# Tuning an antibody Fv against a DUF721 protein

The target is a DUF721 domain-containing protein from Candidatus Curtissbacteria, possibly a single domain of it.

Target sequence: MFTRIGSILKTTPGGRRNSGSFLALQVRQAAKGILDKILNDYPEDFAKKVKVKTFKGGVLTVVAPQLMSAELHMRSSGLKKDINKVLGNKLVNGIRFKSS

Starting Fv: VH: EVQLVQSGAELKKPGESLKISCKASGYNFTDYFMVWVRQMPGEGLEWMGSIFPGESIKRYSLSFEGRVTFSVDKSTTTAYLQWSSLKVSDSAIYYCARGPNPYSDDPEFDPWGQGTLVTVSS VL: DIVMTQSPSSLSASVGDRVTITCRASQSVGSSLNWYQQKPGKAPKVLIYAADDLASGIPSRFSGSGSGSHFTLTISSLQPEDFATYYCQELGSGSAYTFGQGTKVEIK

Predicted complex (target, then binder):
């Protein structure tokens, strides 16, 4: 549920506001929260290289070192579920991992 | 129908090489990881590693790095698991399974191949 | 590496019984946990993915619950075809993607 942002997103379809930018920020913040919990078990110099970059078209883009990217790929179903739970809606349909 | 069909059982001696196959059909081979899993006789399941045919991404578990090689042939949609020198302790059933596609709701490790029994004895 | 512990290691049950199998992870895996059924001589088959999502073609008597480090697989009314070994698997962290040691469900 988008209690803080939802009213903004629905009210100005032709208003030239990029309503997707508020949604994308909320999704990226939720994703960062979930990833930070995972990264607590990793050395800080690895953890800080994991970045949530964009959310567009239902796809979240995460940049990470190749080893971390491969690990996160393997758990993508659980990651999507955890992020969507925080958001209260099924907004994330895919996660793209790119190597840094 | 998504299927993974593995090559048949192997009886080998220590020191011999071996390459077993996993033929995929019914889905876009380059969109999903392929994973390999070992099951020792009478024991549970152990992830060996994965390969992503769409890019040059391979990942081996620590236990198998240097012991096995993964490869693919995109033209035949076939994944391979290979040993350069088998040991008796390599005797097990080896499964392939379709791994994740991050843009899909398909479960990880679904489907599985039927398994390839490898017996290494002197 | 994450240690995955299933309970019980084996159980005997009758057709129609409610069966509960638990899986504990030594550290949090979020929702990144799968359940599998394996019958003798056959490949494992995914039952549940992402902790509680029922895989396609799996009967609704199977359900998963939990998150973090405690997970449960439930069979609401055991059928003759459900006598098998069940495994959990974490996909939460580490290089191993560790399976639990298995729970064998046998006919009483």
């Amino acid at each position: 549920m988008f209690t803080r942002i939802g009213s903004i997103l629905k009210t100005t379809p032709g208003g030239r506001r990029n309503s997707g930018s508020f949604l994308a920020l909320q999704v990226r913040q939720a994703a960062k929260g979930i990833l930070d919990k995972i990264l607590n078990d990793y050395p800080e110099d690895f953890a800080k290289k994991v970045k949530v970059k964009t959310f567009k078209g239902g796809v979240l883009t995460v940049v990470a070192p190749q080893l971390m990217s491969a690990e996160l790929h393997m758990r993508s179903s659980g990651l999507k579920k955890d992020i969507n739970k925080v958001l209260g809606n099924k907004l994330v349909n895919g996660i793209r991992f790119k190597s840094s | 129908e998504v299927q993974l069909v593995q090559s048949g059982a192997e009886l080998k001696k220590p020191g011999e090489s071996l390459k077993i196959s996993c033929k995929a059909s019914g889905y876009n081979f380059t969109d999903y990881f392929m994973v390999w899993v070992r099951q020792m006789p009478g024991e549970g399941l152990e992830w060996m590693g994965s390969i992503f045919p769409g890019e040059s991404i391979k990942r081996y578990s620590l236990s198998f790095e240097g012991r096995v090689t993964f490869s693919v042939d995109k033209s035949t949609t076939t994944a391979y698991l290979q040993w350069s020198s088998l040991k008796v302790s390599d005797s097990a059933i080896y499964y392939c399974a379709r791994g994740p596609n991050p843009y899909s709701d398909d479960p990880e490790f679904d489907p599985w191949g039927q398994g390839t029994l490898v017996t290494v004895s002197s | 590496d994450i240690v995955m512990t299933q309970s019980p290691s084996s159980l005997s049950a009758s057709v129609g019984d409610r069966v509960t199998i638990t899986c504990r992870a030594s550290q949090s895996v979020g929702s990144s946990l799968n359940w599998y059924q394996q019958k003798p001589g056959k490949a494992p088959k995914v039952l549940i993915y992402a902790a509680d999502d029922l895989a396609s073609g799996i009967p609704s008597r199977f359900s998963g619950s939990g998150s973090g480090s405690h997970f449960t697989l439930t069979i609401s009314s055991l059928q003759p075809e459900d006598f098998a070994t069940y495994y959990c698997q974490e996909l939460g962290s580490g290089s191993a993607y560790t399976f639990g040691q298995g729970t064998k469900v046998e006919i009483k």

Binder residues carry H: for the heavy chain or L: for the light chain, target residues have no prefix, and numbering is sequential along each chain. All structures and binding changes here are computational predictions, not experimental observations.

The starting Fv sits mainly on a helical stretch of the target. H:F33, H:P100, H:F109 and L:Y97 gather around H73 and M74, H:R59 forms a salt bridge with E71, and the CDR-L3 backbone hydrogen-bonds to R75. Further along, L:D52 and L:D53 pair with K81, while CDR-H3 reaches the strand residues V59, I95 and R96. Each round mutates the current lead, initially this design, and is compared with it.

## Round 1: L:S32D

L:S32D makes the modelled interaction much weaker. The CDR-L1 serine lightly brushes R75, G78 and L79, whereas the mutant cannot be placed reliably. Despite the nearby arginine, this spot may lack room for a charged group and its surrounding water.

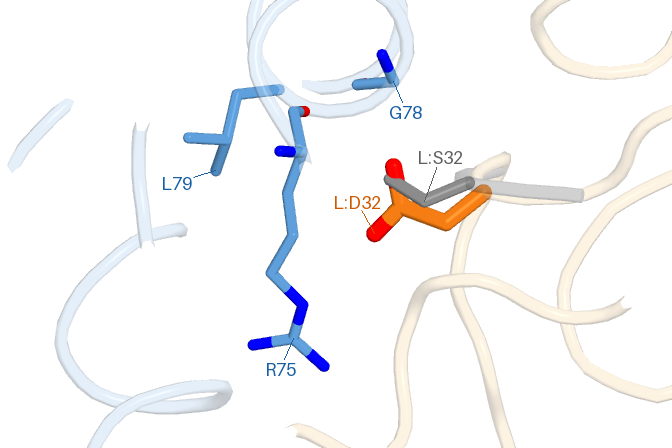
L:S32D beside R75, G78 and L79, with the old side chain gray, the new one orange and target residues blue. In every panel, a dashed line is a polar contact in that particular model; some don't hold up in repeat predictions, and the text doesn't count them.

## Round 2: L:D53Q

L:D53Q is strongly disfavored by the calculation. The CDR-L2 aspartate forms a salt bridge with K81, and with glutamine no dependable complex emerges. Glutamine can hydrogen-bond but is neutral and longer, which suggests that a well-placed negative charge matters here.

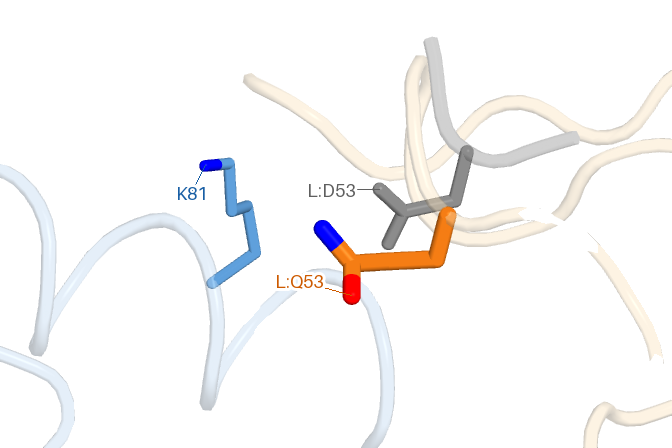
L:D53Q next to target K81.

## Round 3: L:G94P

With L:G94P the modelled interaction gets stronger, and the mutant becomes the current lead. Glycine in CDR-L3 only grazes E71, while proline rests against both Y42 and E71. Elsewhere, H:W47 meets M74 and L:Y97 hydrogen-bonds to E71. The ring probably adds contact surface while steadying the loop.

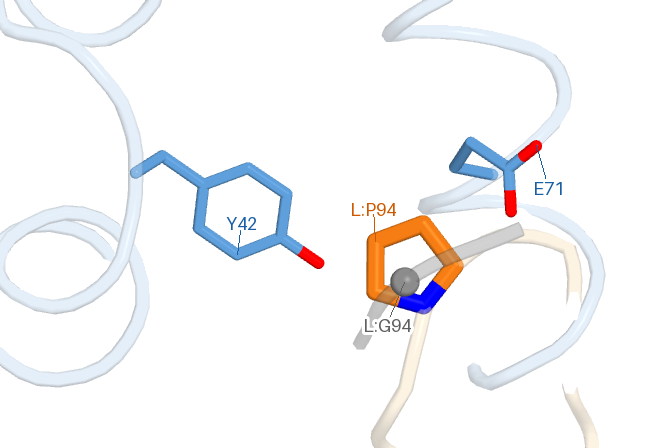
L:G94P with Y42 and E71.

## Round 4: H:I57W

The calculation strongly disfavors H:I57W. In CDR-H2, isoleucine lies against Q66, but tryptophan meets A70 instead. Although some contacts appear elsewhere, L:G92 loses its backbone hydrogen bond to R75 and L:P94 its packing with E71. The bulky indole may shift how the whole Fv sits.

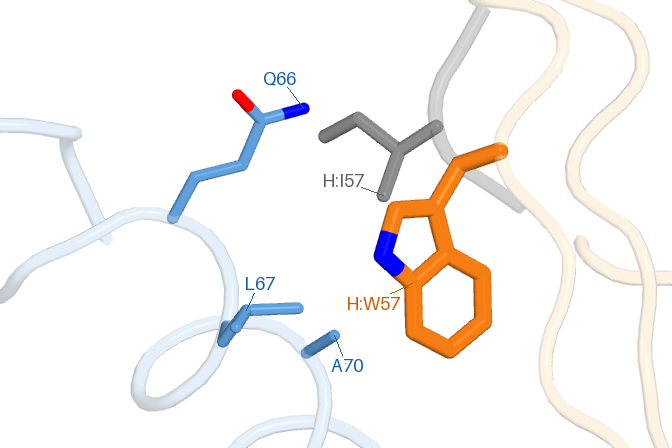
H:I57W near Q66, L67 and A70.

## Round 5: H:P100V and L:S32T

Together, H:P100V and L:S32T greatly weaken the modelled interaction. In the current lead, the CDR-H3 proline rests on H73 and M74 and the serine skims R75, G78 and L79. The mutant has no trustworthy placement. Either branched side chain might fit poorly, and their effects cannot be separated.

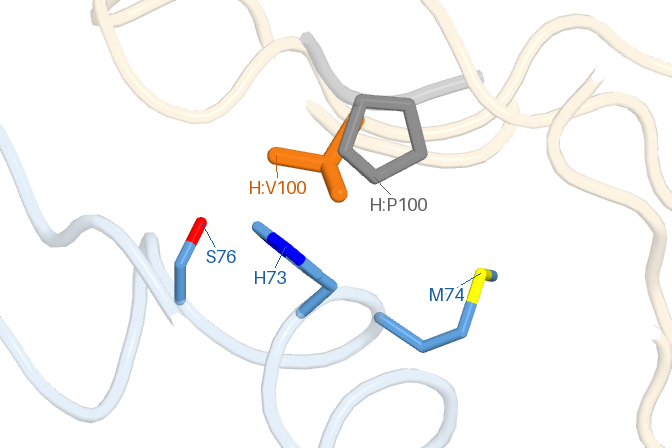
H:P100V with H73, M74 and S76.

## Round 6: L:G92A

L:G92A is favored by the calculation and carried forward. This CDR-L3 position keeps its backbone hydrogen bond to R75. L:S32 now lies against that arginine in place of L:L91, while E71 loses packing from H:R59 and its hydrogen bond with L:Y97. These exchanges do not clearly explain the gain, though alanine may restrain the backbone usefully.

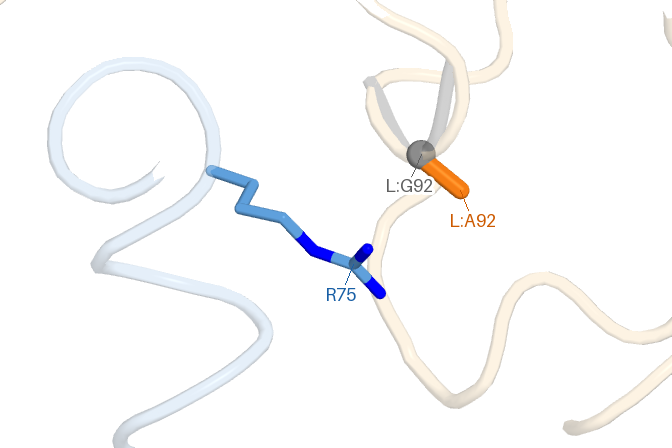
L:G92A beside R75.

## Round 7: H:F33W

H:F33W leaves the modelled interaction about the same and is not kept. The CDR-H1 phenylalanine touches A70 and M74, and tryptophan adds packing and a hydrogen bond with H73. Losses elsewhere, including the H:W47 contact with M74, may offset that gain.

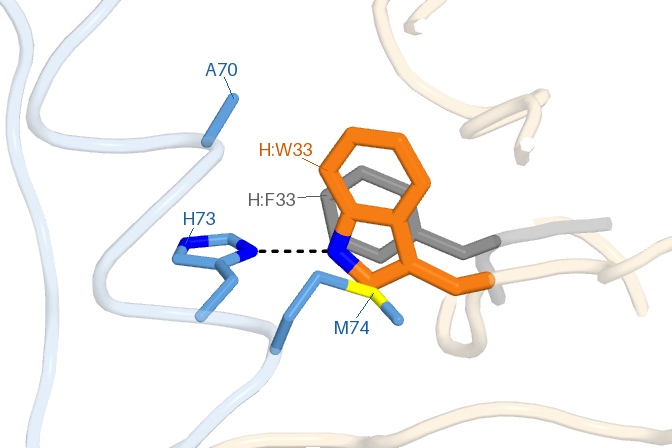
H:F33W with A70, H73 and M74.

## Round 8: H:R59H and L:S32Y

The combination of H:R59H and L:S32Y is heavily disfavored by the calculation. Beforehand, the CDR-H2 arginine pairs with E71 and the serine hydrogen-bonds to R75. Afterwards, the Fv's position is uncertain. Histidine is shorter than arginine and mostly neutral, and tyrosine is far larger than serine, so either could be responsible.

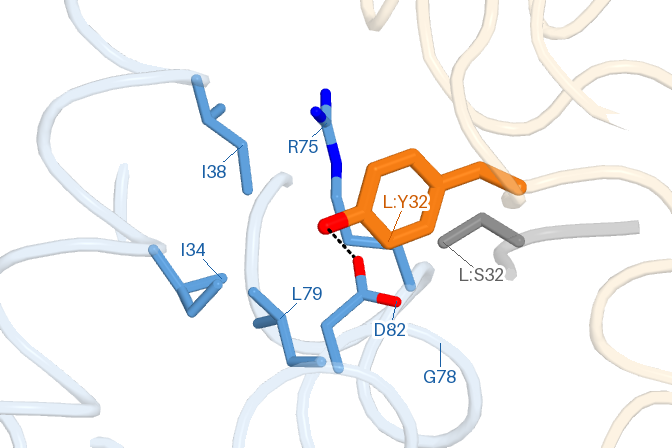
L:S32Y among I34, I38, R75, G78, L79 and D82.

## Round 9: H:S50M

The modelled interaction gets much weaker with H:S50M. This CDR-H2 serine hardly reaches M74, whereas methionine settles against it. The contacts do not explain the loss, although the space around M74 may already be crowded.

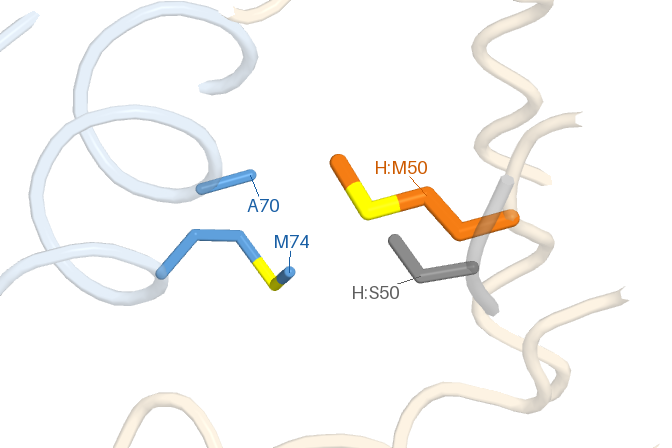
H:S50M near A70 and M74.

## Round 10: H:P100E

H:P100E sharply weakens the modelled interaction. Proline presents a rigid, nonpolar ring to H73 and M74, and the glutamate variant yields no reliable arrangement. A flexible, charged residue plausibly suits neither this patch nor the shape of CDR-H3.

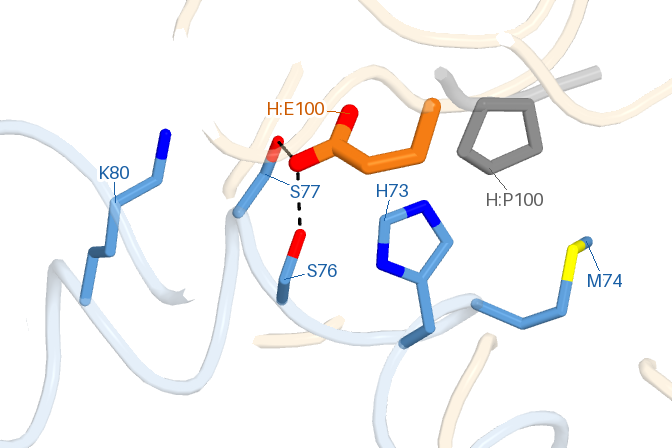
H:P100E with H73, M74, S76, S77 and K80.

## Round 11: L:A92E

L:A92E is disfavored by the calculation by a wide margin. Glutamate forms a salt bridge with R75, but alanine's backbone hydrogen bond to it disappears, as does packing by L:S32 against R75 and L:S31 against G78. The close fit around this arginine seems to matter more than matching its charge.

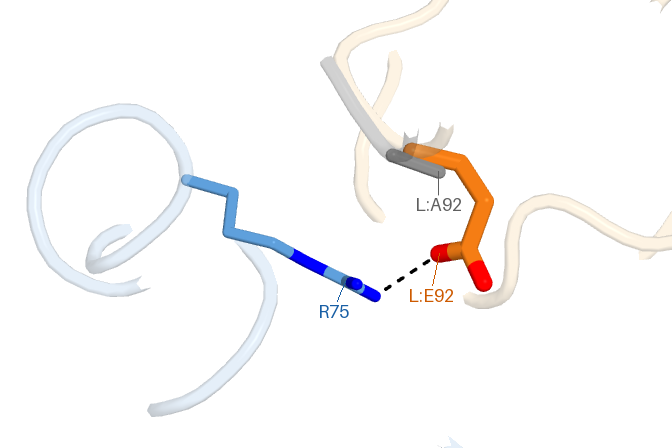
L:A92E next to R75.

## Round 12: H:P100E and H:D105P

Pairing H:P100E with H:D105P in CDR-H3 makes the modelled interaction far weaker. Glutamate trades proline's packing with H73 and M74 for hydrogen bonds to S76 and S77, and H:F109 loses M74. Both H:D105 and its replacement only skim K80 and N93. Given round 10, glutamate is the likelier cause.

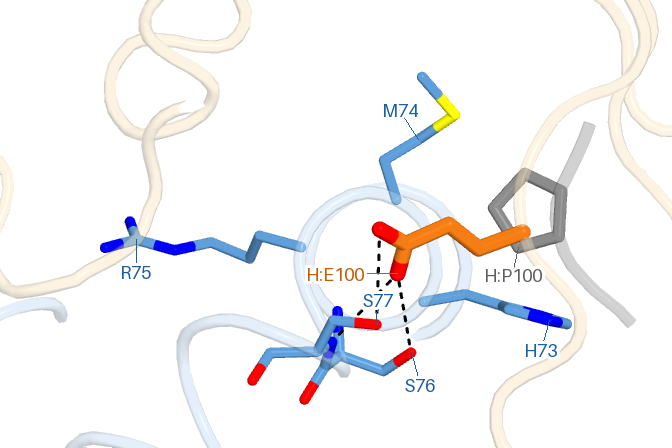
H:P100E alongside H73, M74, R75, S76 and S77.

## Round 13: L:P94V

The calculation comes out strongly against L:P94V. Proline contacts E71 in the current lead, and valine touches both Y42 and E71, yet L:S32 loses its hydrogen bond and packing with R75. Read with round 3, this suggests that proline's backbone constraint counts for more than nonpolar surface alone.

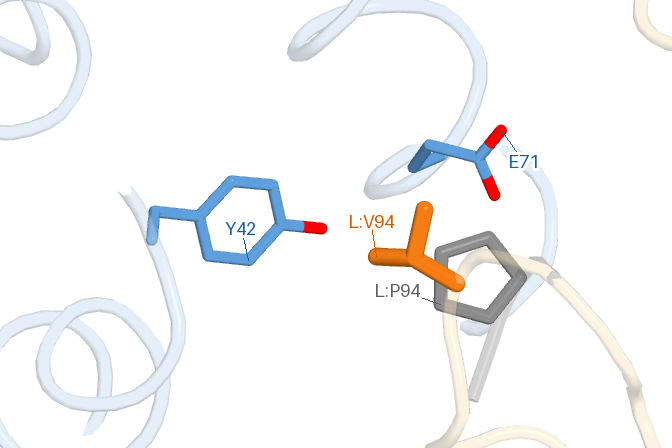
L:P94V with Y42 and E71.

## Round 14: H:Y103L

H:Y103L strengthens the modelled interaction and joins the current lead. By this stage the CDR-H3 tyrosine merely grazes H73, whereas leucine nestles against V59, G94, I95 and R96. Among other shifts, the H:P102 backbone hydrogen-bonds to K80 and H:V35 replaces H:W47 against M74. A smaller aliphatic side chain appears to fit the strand surface better.

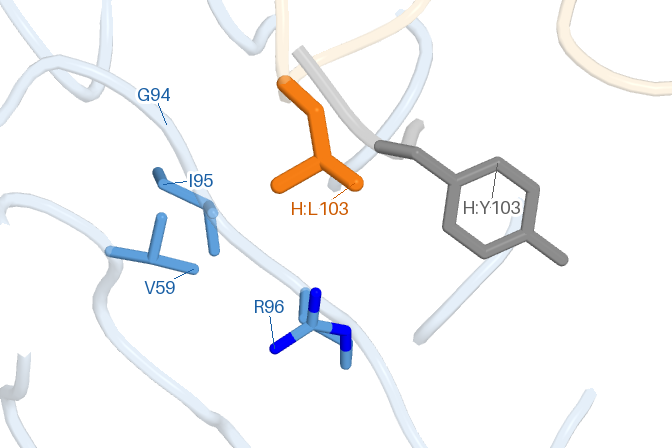
H:Y103L with V59, G94, I95 and R96, the old binder laid onto the new pose.

## Round 15: H:F33V and H:D105P

H:F33V with H:D105P is favored by the calculation, and both are carried forward. Phenylalanine covers A70, H73 and M74, while valine keeps only H73 and H:F52 takes up A70. Proline gives up the aspartate's salt bridge with K90 and makes no lasting target contact. Easier packing or a stiffer CDR-H3 could explain the gain, but neither mutation is tested alone.

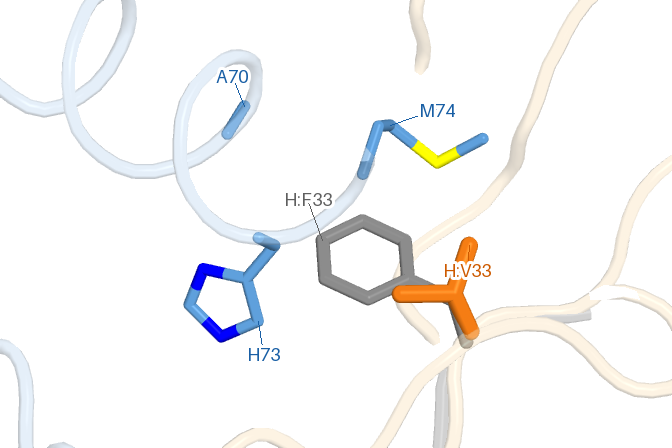
H:F33V near A70, H73 and M74.

## Round 16: L:Y49F

The calculation is essentially indifferent to L:Y49F, so tyrosine stays. Either ring at this framework position leans on S77, suggesting that the hydroxyl contributes little.

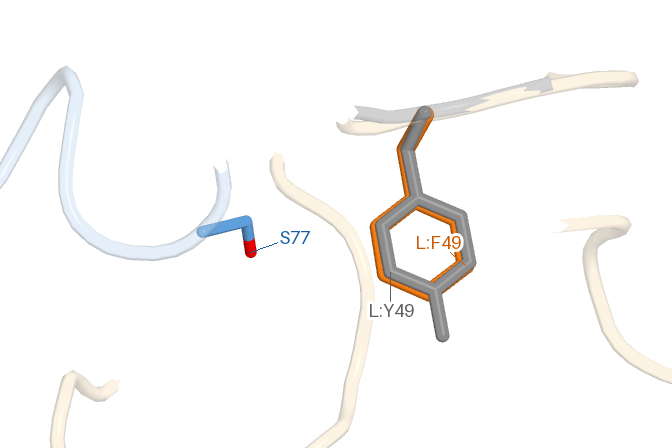
L:Y49F beside S77.

## Round 17: H:D106Y

With H:D106Y the modelled interaction hardly changes, and the current lead stands. The CDR-H3 aspartate brushes S77, while tyrosine finds no consistent partner and L:Y49 loses its S77 contact. The position seems peripheral.

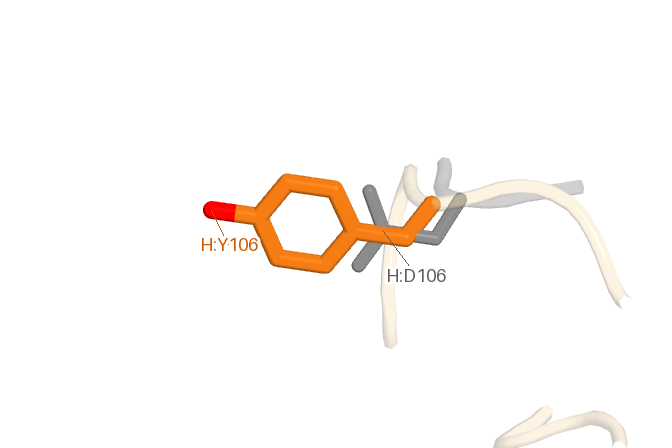
H:D106Y, with no target residue close enough to be drawn.

## Round 18: L:S31T

L:S31T is roughly neutral in the calculation and is not adopted. Both residues at this CDR-L1 site touch K81 and hydrogen-bond to D82. Threonine adds packing with D82 and a hydrogen bond to the G78 backbone but drops the one to K85, apparently an even trade.

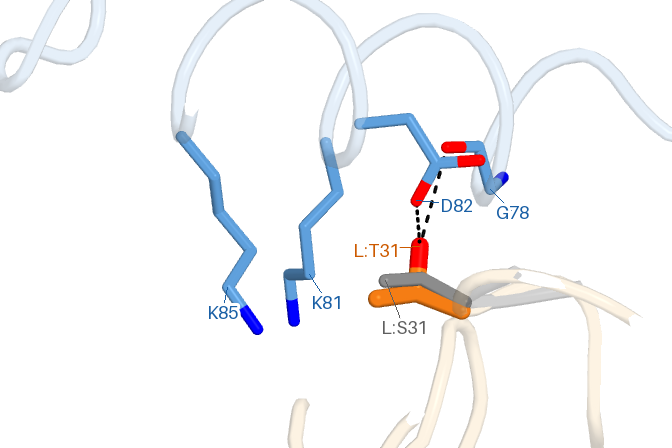
L:S31T with G78, K81, D82 and K85.

## The resulting design

The best design is the lead from round 15, carrying L:G94P, L:G92A, H:Y103L, H:F33V and H:D105P. Its modelled interaction is much stronger than that of the starting Fv, and its interface is predicted with confidence.

Final Fv: VH: EVQLVQSGAELKKPGESLKISCKASGYNFTDYVMVWVRQMPGEGLEWMGSIFPGESIKRYSLSFEGRVTFSVDKSTTTAYLQWSSLKVSDSAIYYCARGPNPLSPDPEFDPWGQGTLVTVSS VL: DIVMTQSPSSLSASVGDRVTITCRASQSVGSSLNWYQQKPGKAPKVLIYAADDLASGIPSRFSGSGSGSHFTLTISSLQPEDFATYYCQELASPSAYTFGQGTKVEIK

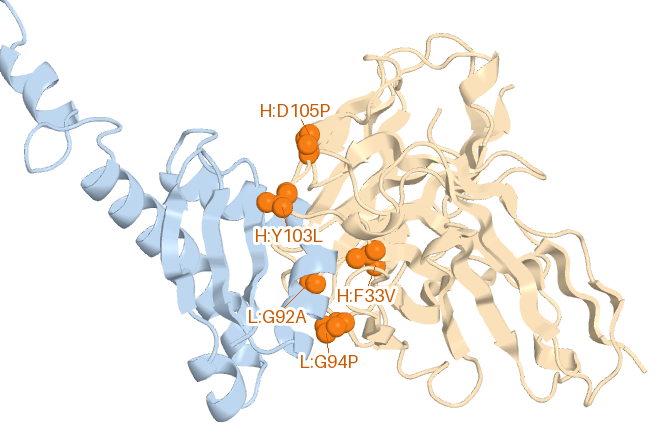
The final complex, with the target pale blue, the binder pale orange and side chains that differ from the start as orange spheres.

## What this target wants from a binder

The predictions favor compact nonpolar packing around H73 and M74, supplied by H:P100 with H:V33, H:V35, H:F52, H:F109 and L:Y97. On the neighbouring strands they favor leucine at H:103, beside the backbone hydrogen bond from H:P102 to I95. Valine at H:33 and proline at H:105 are supported only as a pair.

On the light chain, they favor alanine at L:92 and proline at L:94, facing R75 and E71, and a small, neutral serine at L:32. The preferred design also keeps aspartates at L:52 and L:53 opposite K81, and either serine or threonine at L:31 serves D82.

The calculation disfavors extra bulk at H:50 and H:57, acidic side chains at H:100, L:32 and L:92, and glutamine in place of the charge at L:53. Several disfavored variants gain contacts while disturbing those around M74 or R75, so the predictions favor protecting that fit over adding a new salt bridge or hydrogen bond.